Mutating a minibinder against Mobile mystery protein B

The starting design was a 63-residue helical minibinder that laid its first two helices against a mostly helical face of Mobile mystery protein B from Alphaproteobacteria.

Target sequence, possibly one domain of the protein: MIFTYGEGATPFNEDDADKLIPNHIRTQHQLNEWEQANILIAERYLFSRKRNDILTTAFINRIHKKMFGQTWKWAGTFRKHQTNIGVKPYEITSCLKILCDDAKFWVSNQIYEAEEIAVRFHHRLVAIHPYPNGNGRLSRLMGDVLLYNLKNKRLSWGRVSLVQASQTRQEYIRSLREADQGNYVDLLKFAVG

Starting binder sequence: DDDDDDDEDFTEESEEIEDEAFEVLMTLVHRGVFTISEAFDLVDENVDNPSKFLRYLRKKLSQ

Here is the predicted structure of the unmutated complex.
């Protein structure tokens, strides 16, 4: 599970320094500060207005690029190597298309309430795991963007408690495992808050 | 008249302009022209007009 040490930083590894865009980063603290600035500014742009065509692979790539594109050269680019979590790299494109098509169907036919659509979309995106890193943060942000487009609201993701309560983080992870089995009740409660 | 497809075309153009403004802004932060805190304030003041923001930032970059 990449519900990270959550406060959001990509782990700093000296072997990855050549993949950084800014050349001043030498420590985990410097990376955290820059990466968080990248993500927070991206959020300000993303919620300044409604976005069109959000249920597309292109848009998902653009969100990841906005979140990490001032920090990491791999931003917006699918991973090329298998990881412990996620589909095989060559399946990423097709899995994302199926997810986006399913979500379009859910929206058009009102299959679920908007909050549940957002939560289900986030869960599927976490499971696909398209990028080298940042997939959890990307998936939650995509859920928020989708809900914002549908209802002008954002999910809470339990965010008031996540930093200070390992129990809250454990609840999120458990809820993801329940959703893996098709039961979204707890994940929806967690995200809506 | 002008309302037919403007929102979709404007939206795509706006995203490209936002991305460029973001890139220039972070370049200026890296160079020490702005602090990260100042960058947040500038974005908050300018999210509604990314074209004007980009022009301002490009002027700063050229100095």
């Amino acid at each position: 599970m990449i519900f990270t040490y959550g406060e959001g930083a990509t782990p700093f590894n000296e072997d990855d320094a050549d993949k950084l865009i800014p050349n001043h980063i030498r420590t985990q603290h410097q990376l955290n500060e820059w990466e968080q600035a990248n993500i927070l500014i991206a959020e300000r742009y993303l919620f300044s207005r409604k976005r069109n065509d959000i249920l597309t692979t292109a848009f998902i790539n653009r969100i990841h690029k906005k979140m990490f594109g001032q920090t990491w050269k791999w931003a917006g680019t699918f991973r090329k190597h298998q990881t412990n979590i996620g589909v095989k790299p060559y399946e990423i494109t097709s899995c994302l298309k199926i997810l986006c098509d399913d979500a379009k169907f859910w929206v058009s036919n009102q299959i679920y309430e908007a909050e549940e659509i957002a939560v289900r979309f986030h869960h599927r995106l976490v499971a696909i795991h398209p990028y080298p890193n940042g997939n959890g943060r990307l998936s939650r942000l995509m859920g928020d963007v989708l809900l914002y487009n549908l209802k002008n609201k954002r999910l809470s993701w339990g965010r008031v408690s996540l930093v200070q309560a390992s129990q809250t983080r454990q609840e999120y992870i458990r809820s993801l495992r329940e959703a893996d089995q098709g039961n979204y009740v707890d994940l929806l409660k967690f995200a809506v808050g | 008249d002008d309302d037919d497809d403007d929102d979709e075309d404007f939206t795509e153009e706006s995203e490209e302009i936002e991305d460029e403004a973001f890139e220039v802004l972070m370049t200026l932060v890296h160079r020490g022209v702005f602090t990260i805190s100042e960058a947040f304030d500038l974005v908050d003041e300018n999210v509604d007009n990314p074209s004007k923001f980009l022009r301002y930032l490009r002027k700063k970059l050229s100095q």

Binder E15, E18 and D19, early in helix 1, formed salt bridges with a basic patch made of target R49, R51, R62 and K66. Further along, binder F22, M26 and V29 covered a largely hydrophobic strip running from target Y45 to W34. Helix 2 flanked that strip, with binder F40 and V43 against target I41 and binder D44 paired with target R44.

Nothing here was measured: the structures were predicted, and each effect came from comparing how the computed interfaces rated. Every step mutated the parent sequence, meaning the best binder up to that point.

1. E15R with V29N made no real predicted difference, so the parent sequence stayed. The arginine gave up salt bridges to target R51 and R62 and put a like charge beside the latter, while binder residue 29 moved from target W34 to I41. The pose shifted and helix 2 gained contacts with target I41, which may have offset the charge reversal.

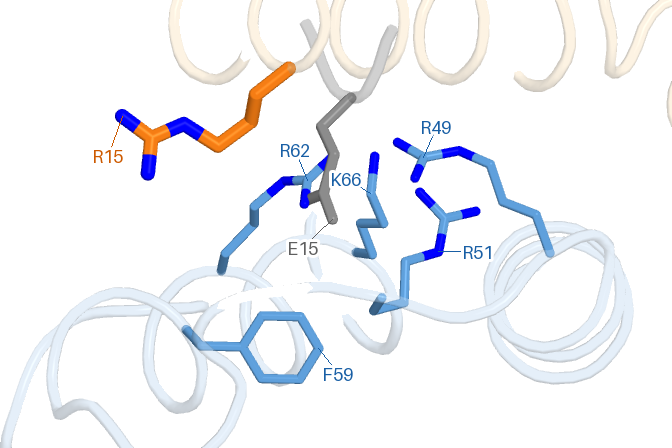
E15R beside target R49, R51, F59, R62 and K66, with the old side chain in gray, the new one in orange and target residues in blue. Throughout, dashed lines are the polar contacts of just the one model drawn; only those that persist from model to model count as bonds in the text.

2. E15M, A39V and V43M gave a large predicted loss and were discarded. Binder E15 had paired with the basic patch, A39 had grazed target I41, and V43 had rested against target I41, R44 and Y45. The variant could not be placed reliably, so lost charge pairing and crowding under helix 2 were only possible explanations.

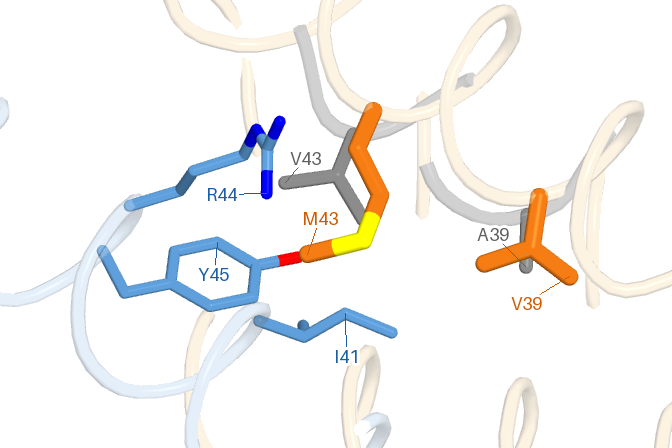
V43M and A39V, overlaid on the parent's pose, with target I41, R44 and Y45.

3. F10W, A21S and V47A brought a predicted gain, and all three were carried forward. Binder F10 had lacked a steady partner, whereas tryptophan lay against target R49, as broad aromatic rings often do with arginine. Serine turned a marginal contact with target Y45 into a hydrogen bond, and A47 left that tyrosine but still touched target S48. The new contacts plausibly helped, though no mutation was tested separately.

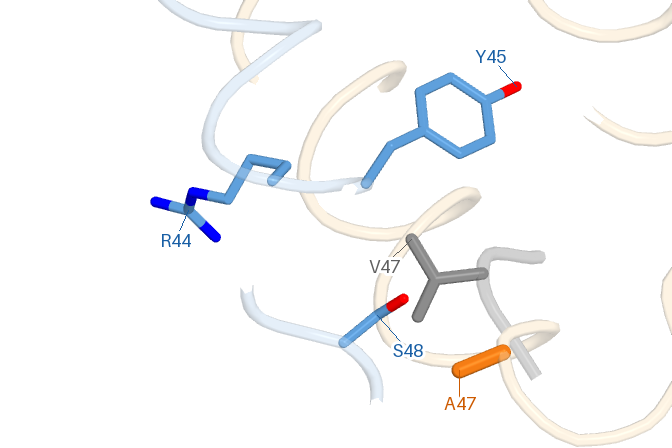
V47A with target R44, Y45 and S48.

4. D19E, S21D and A47G were dropped after a large predicted loss. In the parent, binder D19 had bridged to target R62 and K66, S21 had bonded to target Y45, and A47 had met target S48. With no dependable pose for the variant, the cause stayed open among a longer acid, a charge beside the tyrosine and a looser loop.

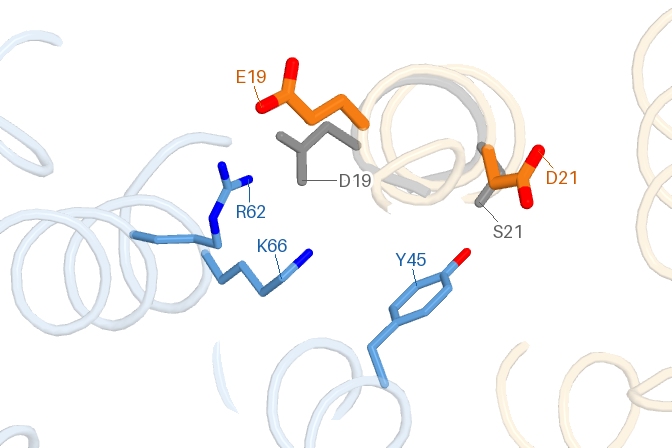
D19E and S21D, overlaid on the parent's pose, with target Y45, R62 and K66.

5. M26R alone produced a large predicted loss, so methionine remained. It had nestled against target W34, N38 and Q70; arginine kept the glutamine contact but otherwise reached for target I41 and the backbone of K66. Salt bridges from binder E15 to target R51 and from binder E18 to target K66 also disappeared. A long cation probably suited this partly hydrophobic site poorly, and new hydrogen bonds did not make up for it.

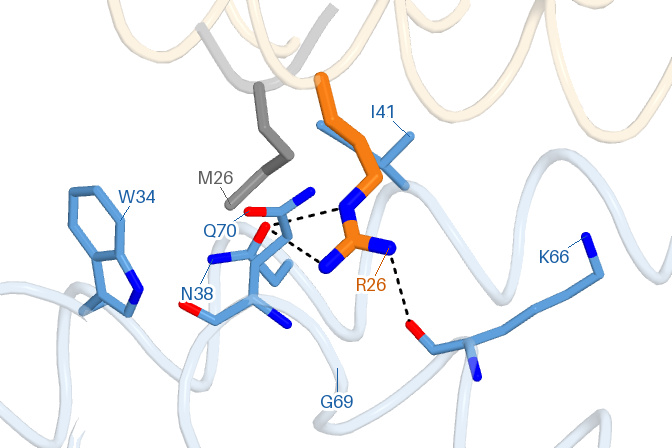
M26R among target W34, N38, I41, K66, G69 and Q70.

6. With E18A came a large predicted loss, and the parent sequence stood. The glutamate had lain along target Y45 while pairing with target R51 and K66, linking the hydrophobic strip to the basic patch. Alanine has neither that reach nor that charge, which likely explains why no convincing pose emerged.

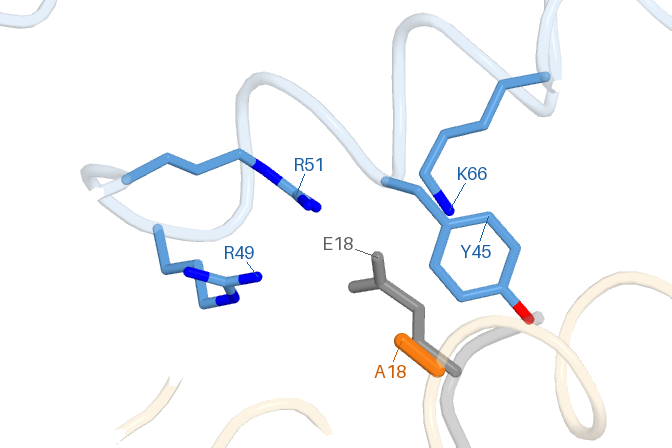
E18A, overlaid on the parent's pose, with target Y45, R49, R51 and K66.

7. F40L gave a predicted gain and entered the parent sequence. Leucine kept the ring's contacts with target L40, I41 and R44 and added a backbone hydrogen bond to that arginine, against which binder D44 now also packed. The smaller hydrophobe may have let helix 2 settle more snugly.

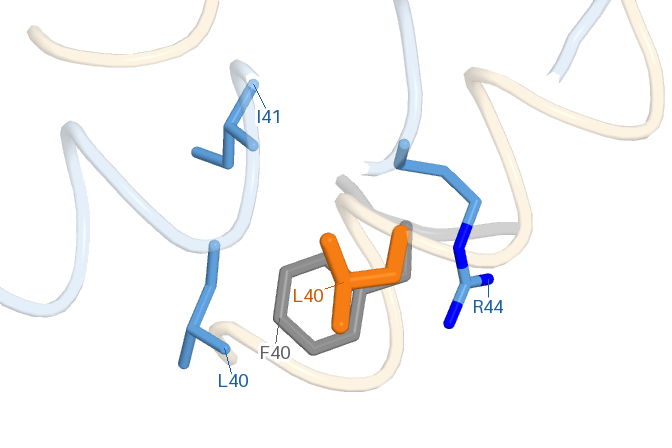
Binder F40L against target L40, I41 and R44.

8. M26I and V29F left the prediction about level and were not kept. Isoleucine lost methionine's contacts with target W34 and A37, while phenylalanine reached target A37 and I41 from a position that had been idle. Binder E18 also lost its bridge to target K66, so the new packing may simply have balanced what was given up.

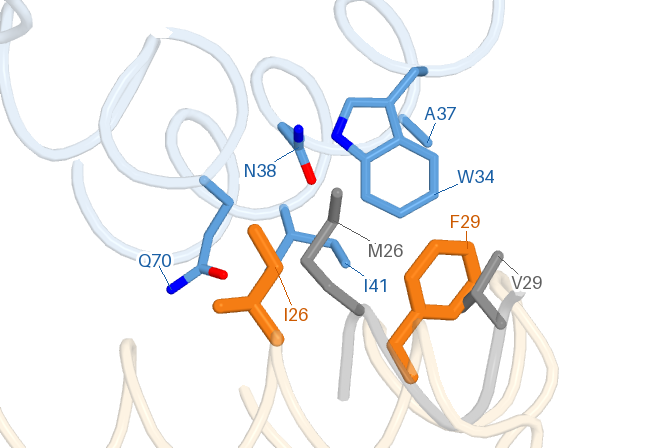
M26I and V29F with target W34, A37, N38, I41 and Q70.

9. D44F, D48E and P50A led to a large predicted loss and were set aside. Binder D44 had been salt-bridged to target R44, whereas D48 and P50 had only brushed target R49. Removing that bridge was a plausible cause, but replacing proline could also have altered the start of helix 3, and there was no trustworthy pose to consult.

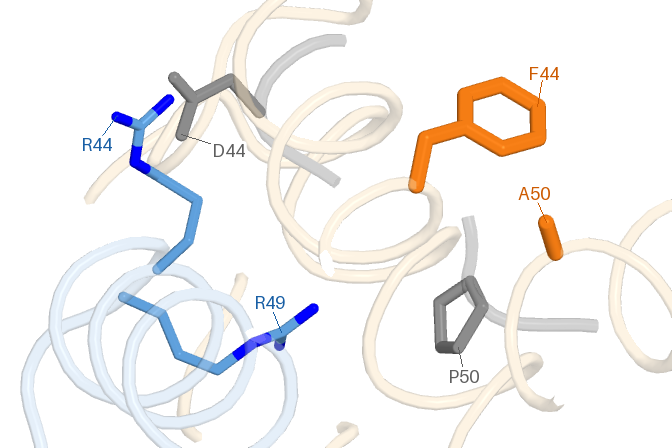
D44F and P50A, overlaid on the parent's pose, with target R44 and R49.

10. For E18Y with V43L, the predicted loss was large, and neither was retained. Both original residues had touched target Y45, and the variant had no settled placement. Tyrosine could not replace the glutamate's salt bridges to target R51 and K66, which fitted step 6, although the bulkier leucine may have contributed.

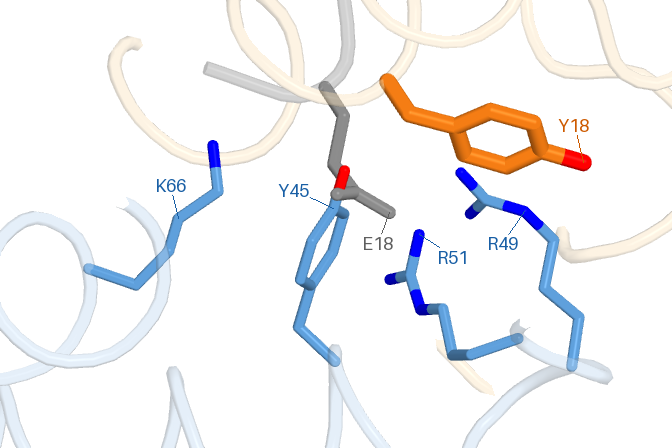
E18Y with target Y45, R49, R51 and K66.

11. S51R was essentially neutral in the prediction and was not adopted. Neither serine nor arginine at this helix 3 position made lasting contact with the target, so the added charge presumably had little to act on.

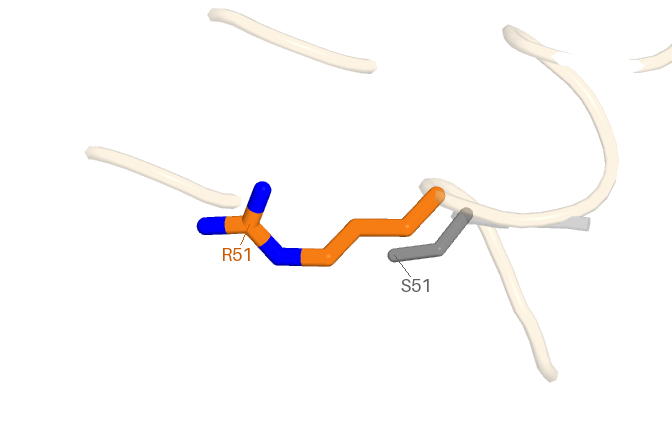
S51R, with no target residue near enough to draw.

12. F22Q yielded neither a clear predicted gain nor a loss, leaving the parent sequence unchanged. Glutamine preserved the ring's packing against target I41, A42, Y45 and Q70, though not against target N38 or K66. It added hydrogen bonds to target Q70 and the K66 backbone, apparently a fair trade at a site with both greasy and polar walls.

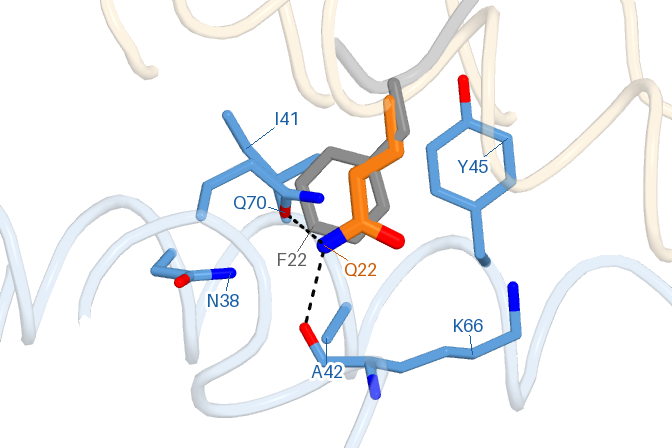
F22Q among target N38, I41, A42, Y45, K66 and Q70.

13. E18K, M26K and L40M showed a large predicted loss and went no further. No reliable pose was found. One lysine replaced the acid facing target R51 and K66, and the other replaced the methionine on target W34, echoing steps 6 and 5. Either might have sufficed, and the effect of methionine beside target I41 and R44 could not be separated.

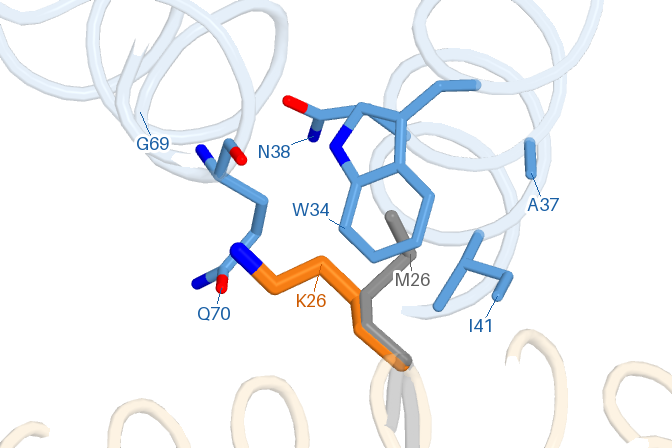
M26K, overlaid on the parent's pose, with target W34, A37, N38, I41, G69 and Q70.

14. E15M, D19T and S21K were rejected on a large predicted loss. The salt bridges from binder positions 15 and 19 to the basic patch vanished, as did the serine's hydrogen bond to target Y45. The binder shifted, with T19 bonding to target Q70 and binder E18 leaving target Y45 and R51. Together, the original residues seemed to have held helix 1 in register.

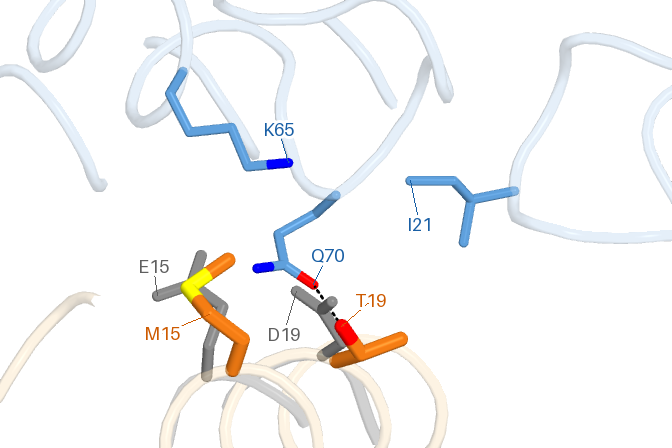
E15M and D19T, with the old binder overlaid on the new pose, near target I21, K65 and Q70.

15. Combining F22Q with H30R delivered a predicted gain, and both joined the parent sequence. Glutamine again bonded to target Q70 and the K66 backbone, while arginine lay against target H24 and W34 just as histidine had. Elsewhere, binder W10 reached target R51, binder E12 paired with target R62, and binder S21 packed against target Y45. Since F22Q alone had been neutral, H30R made the difference in this background, though its own contacts did not show why.

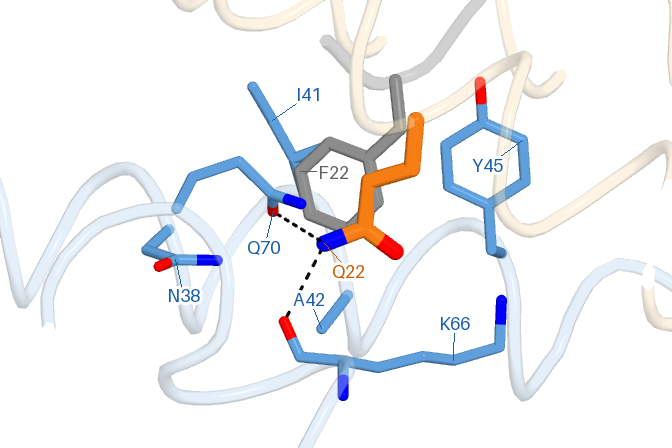
F22Q with target N38, I41, A42, Y45, K66 and Q70.

16. Q22M and D44Q incurred a large predicted loss and were not carried on. Methionine kept the packing at position 22 but lost the hydrogen bonds to target Y45, K66 and Q70. Binder Q44 still touched target R44, without the salt bridge. Because nonpolar phenylalanine had served at position 22, suspicion fell more on the lost bridge, but neither mutation was isolated.

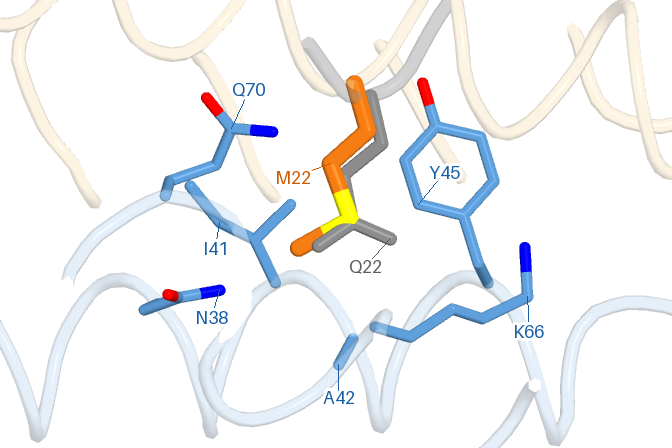
Q22M among target N38, I41, A42, Y45, K66 and Q70.

17. S21V, L25V and M26L amounted to a large predicted loss, so the parent sequence held. Binder V21 touched target Y45 without a hydrogen bond, and the shorter V25 no longer reached that ring, while L26 kept methionine's partners. A poorer grip on the tyrosine was one likely cause; valine is also a weak helix former.

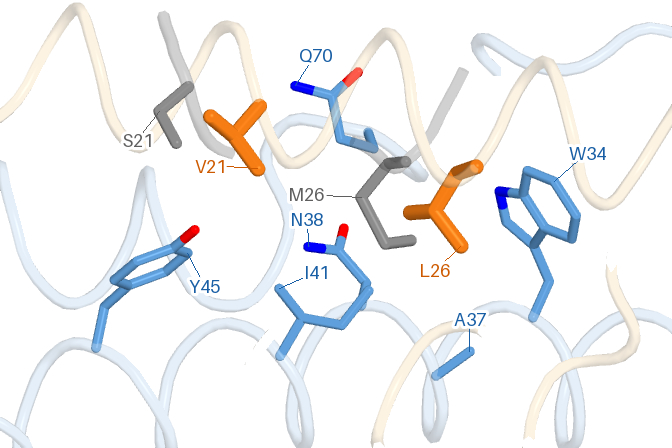
M26L and S21V with target W34, A37, N38, I41, Y45 and Q70.

18. S21E by itself caused a large predicted loss, and serine was retained. Glutamate still packed against and bonded to target Y45, but binder L25 lost that ring and binder Q22 lost target A42. These modest changes explained the result only partly. Limited room was a reasonable inference, since aspartate, lysine and valine here had also appeared only in losing variants.

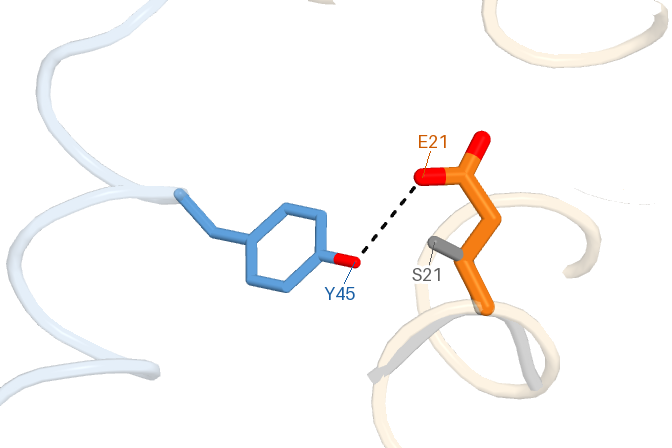
S21E beside target Y45.

The best design overall came from step 15 and carried F10W, A21S, F22Q, H30R, F40L and V47A. It represented a large predicted gain over the start, with a confidently modelled interface.

Final binder sequence: DDDDDDDEDWTEESEEIEDESQEVLMTLVRRGVFTISEALDLVDENADNPSKFLRYLRKKLSQ

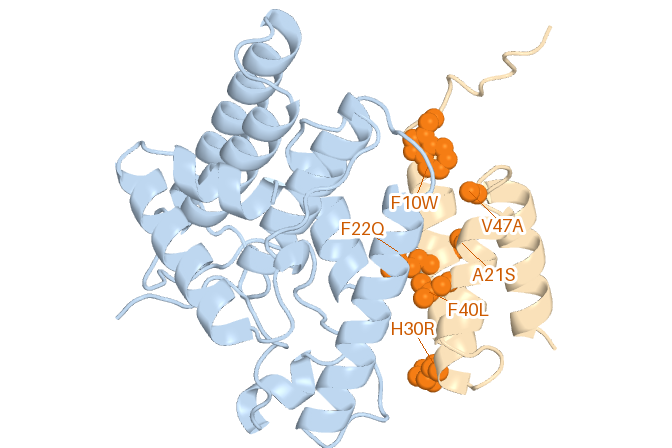
The final complex, with the target in pale blue, the binder in pale orange and side chains that differ from the start as orange spheres.

For this target, the predictions favored acids at binder positions 12, 15, 18 and 19 facing target R51, R62 and K66, with the strongest evidence for E18. Around target Y45 they favored a small serine at binder position 21, supported by binder L25, V43 and F53. Position 22 accepted phenylalanine or glutamine, with glutamine plus binder R30 doing best. Methionine suited position 26 near target W34, and binder W10 lay against target R49 and R51. On helix 2, leucine was preferred to phenylalanine at position 40, alongside an aspartate at 44 for target R44.

The clearest things to avoid were removing the acid at binder position 18, putting arginine at 26 and putting glutamate at 21. Other enlargements at 21 or 43 and loss of the acid at 44 also looked unfavorable, but were seen only in combination with other mutations.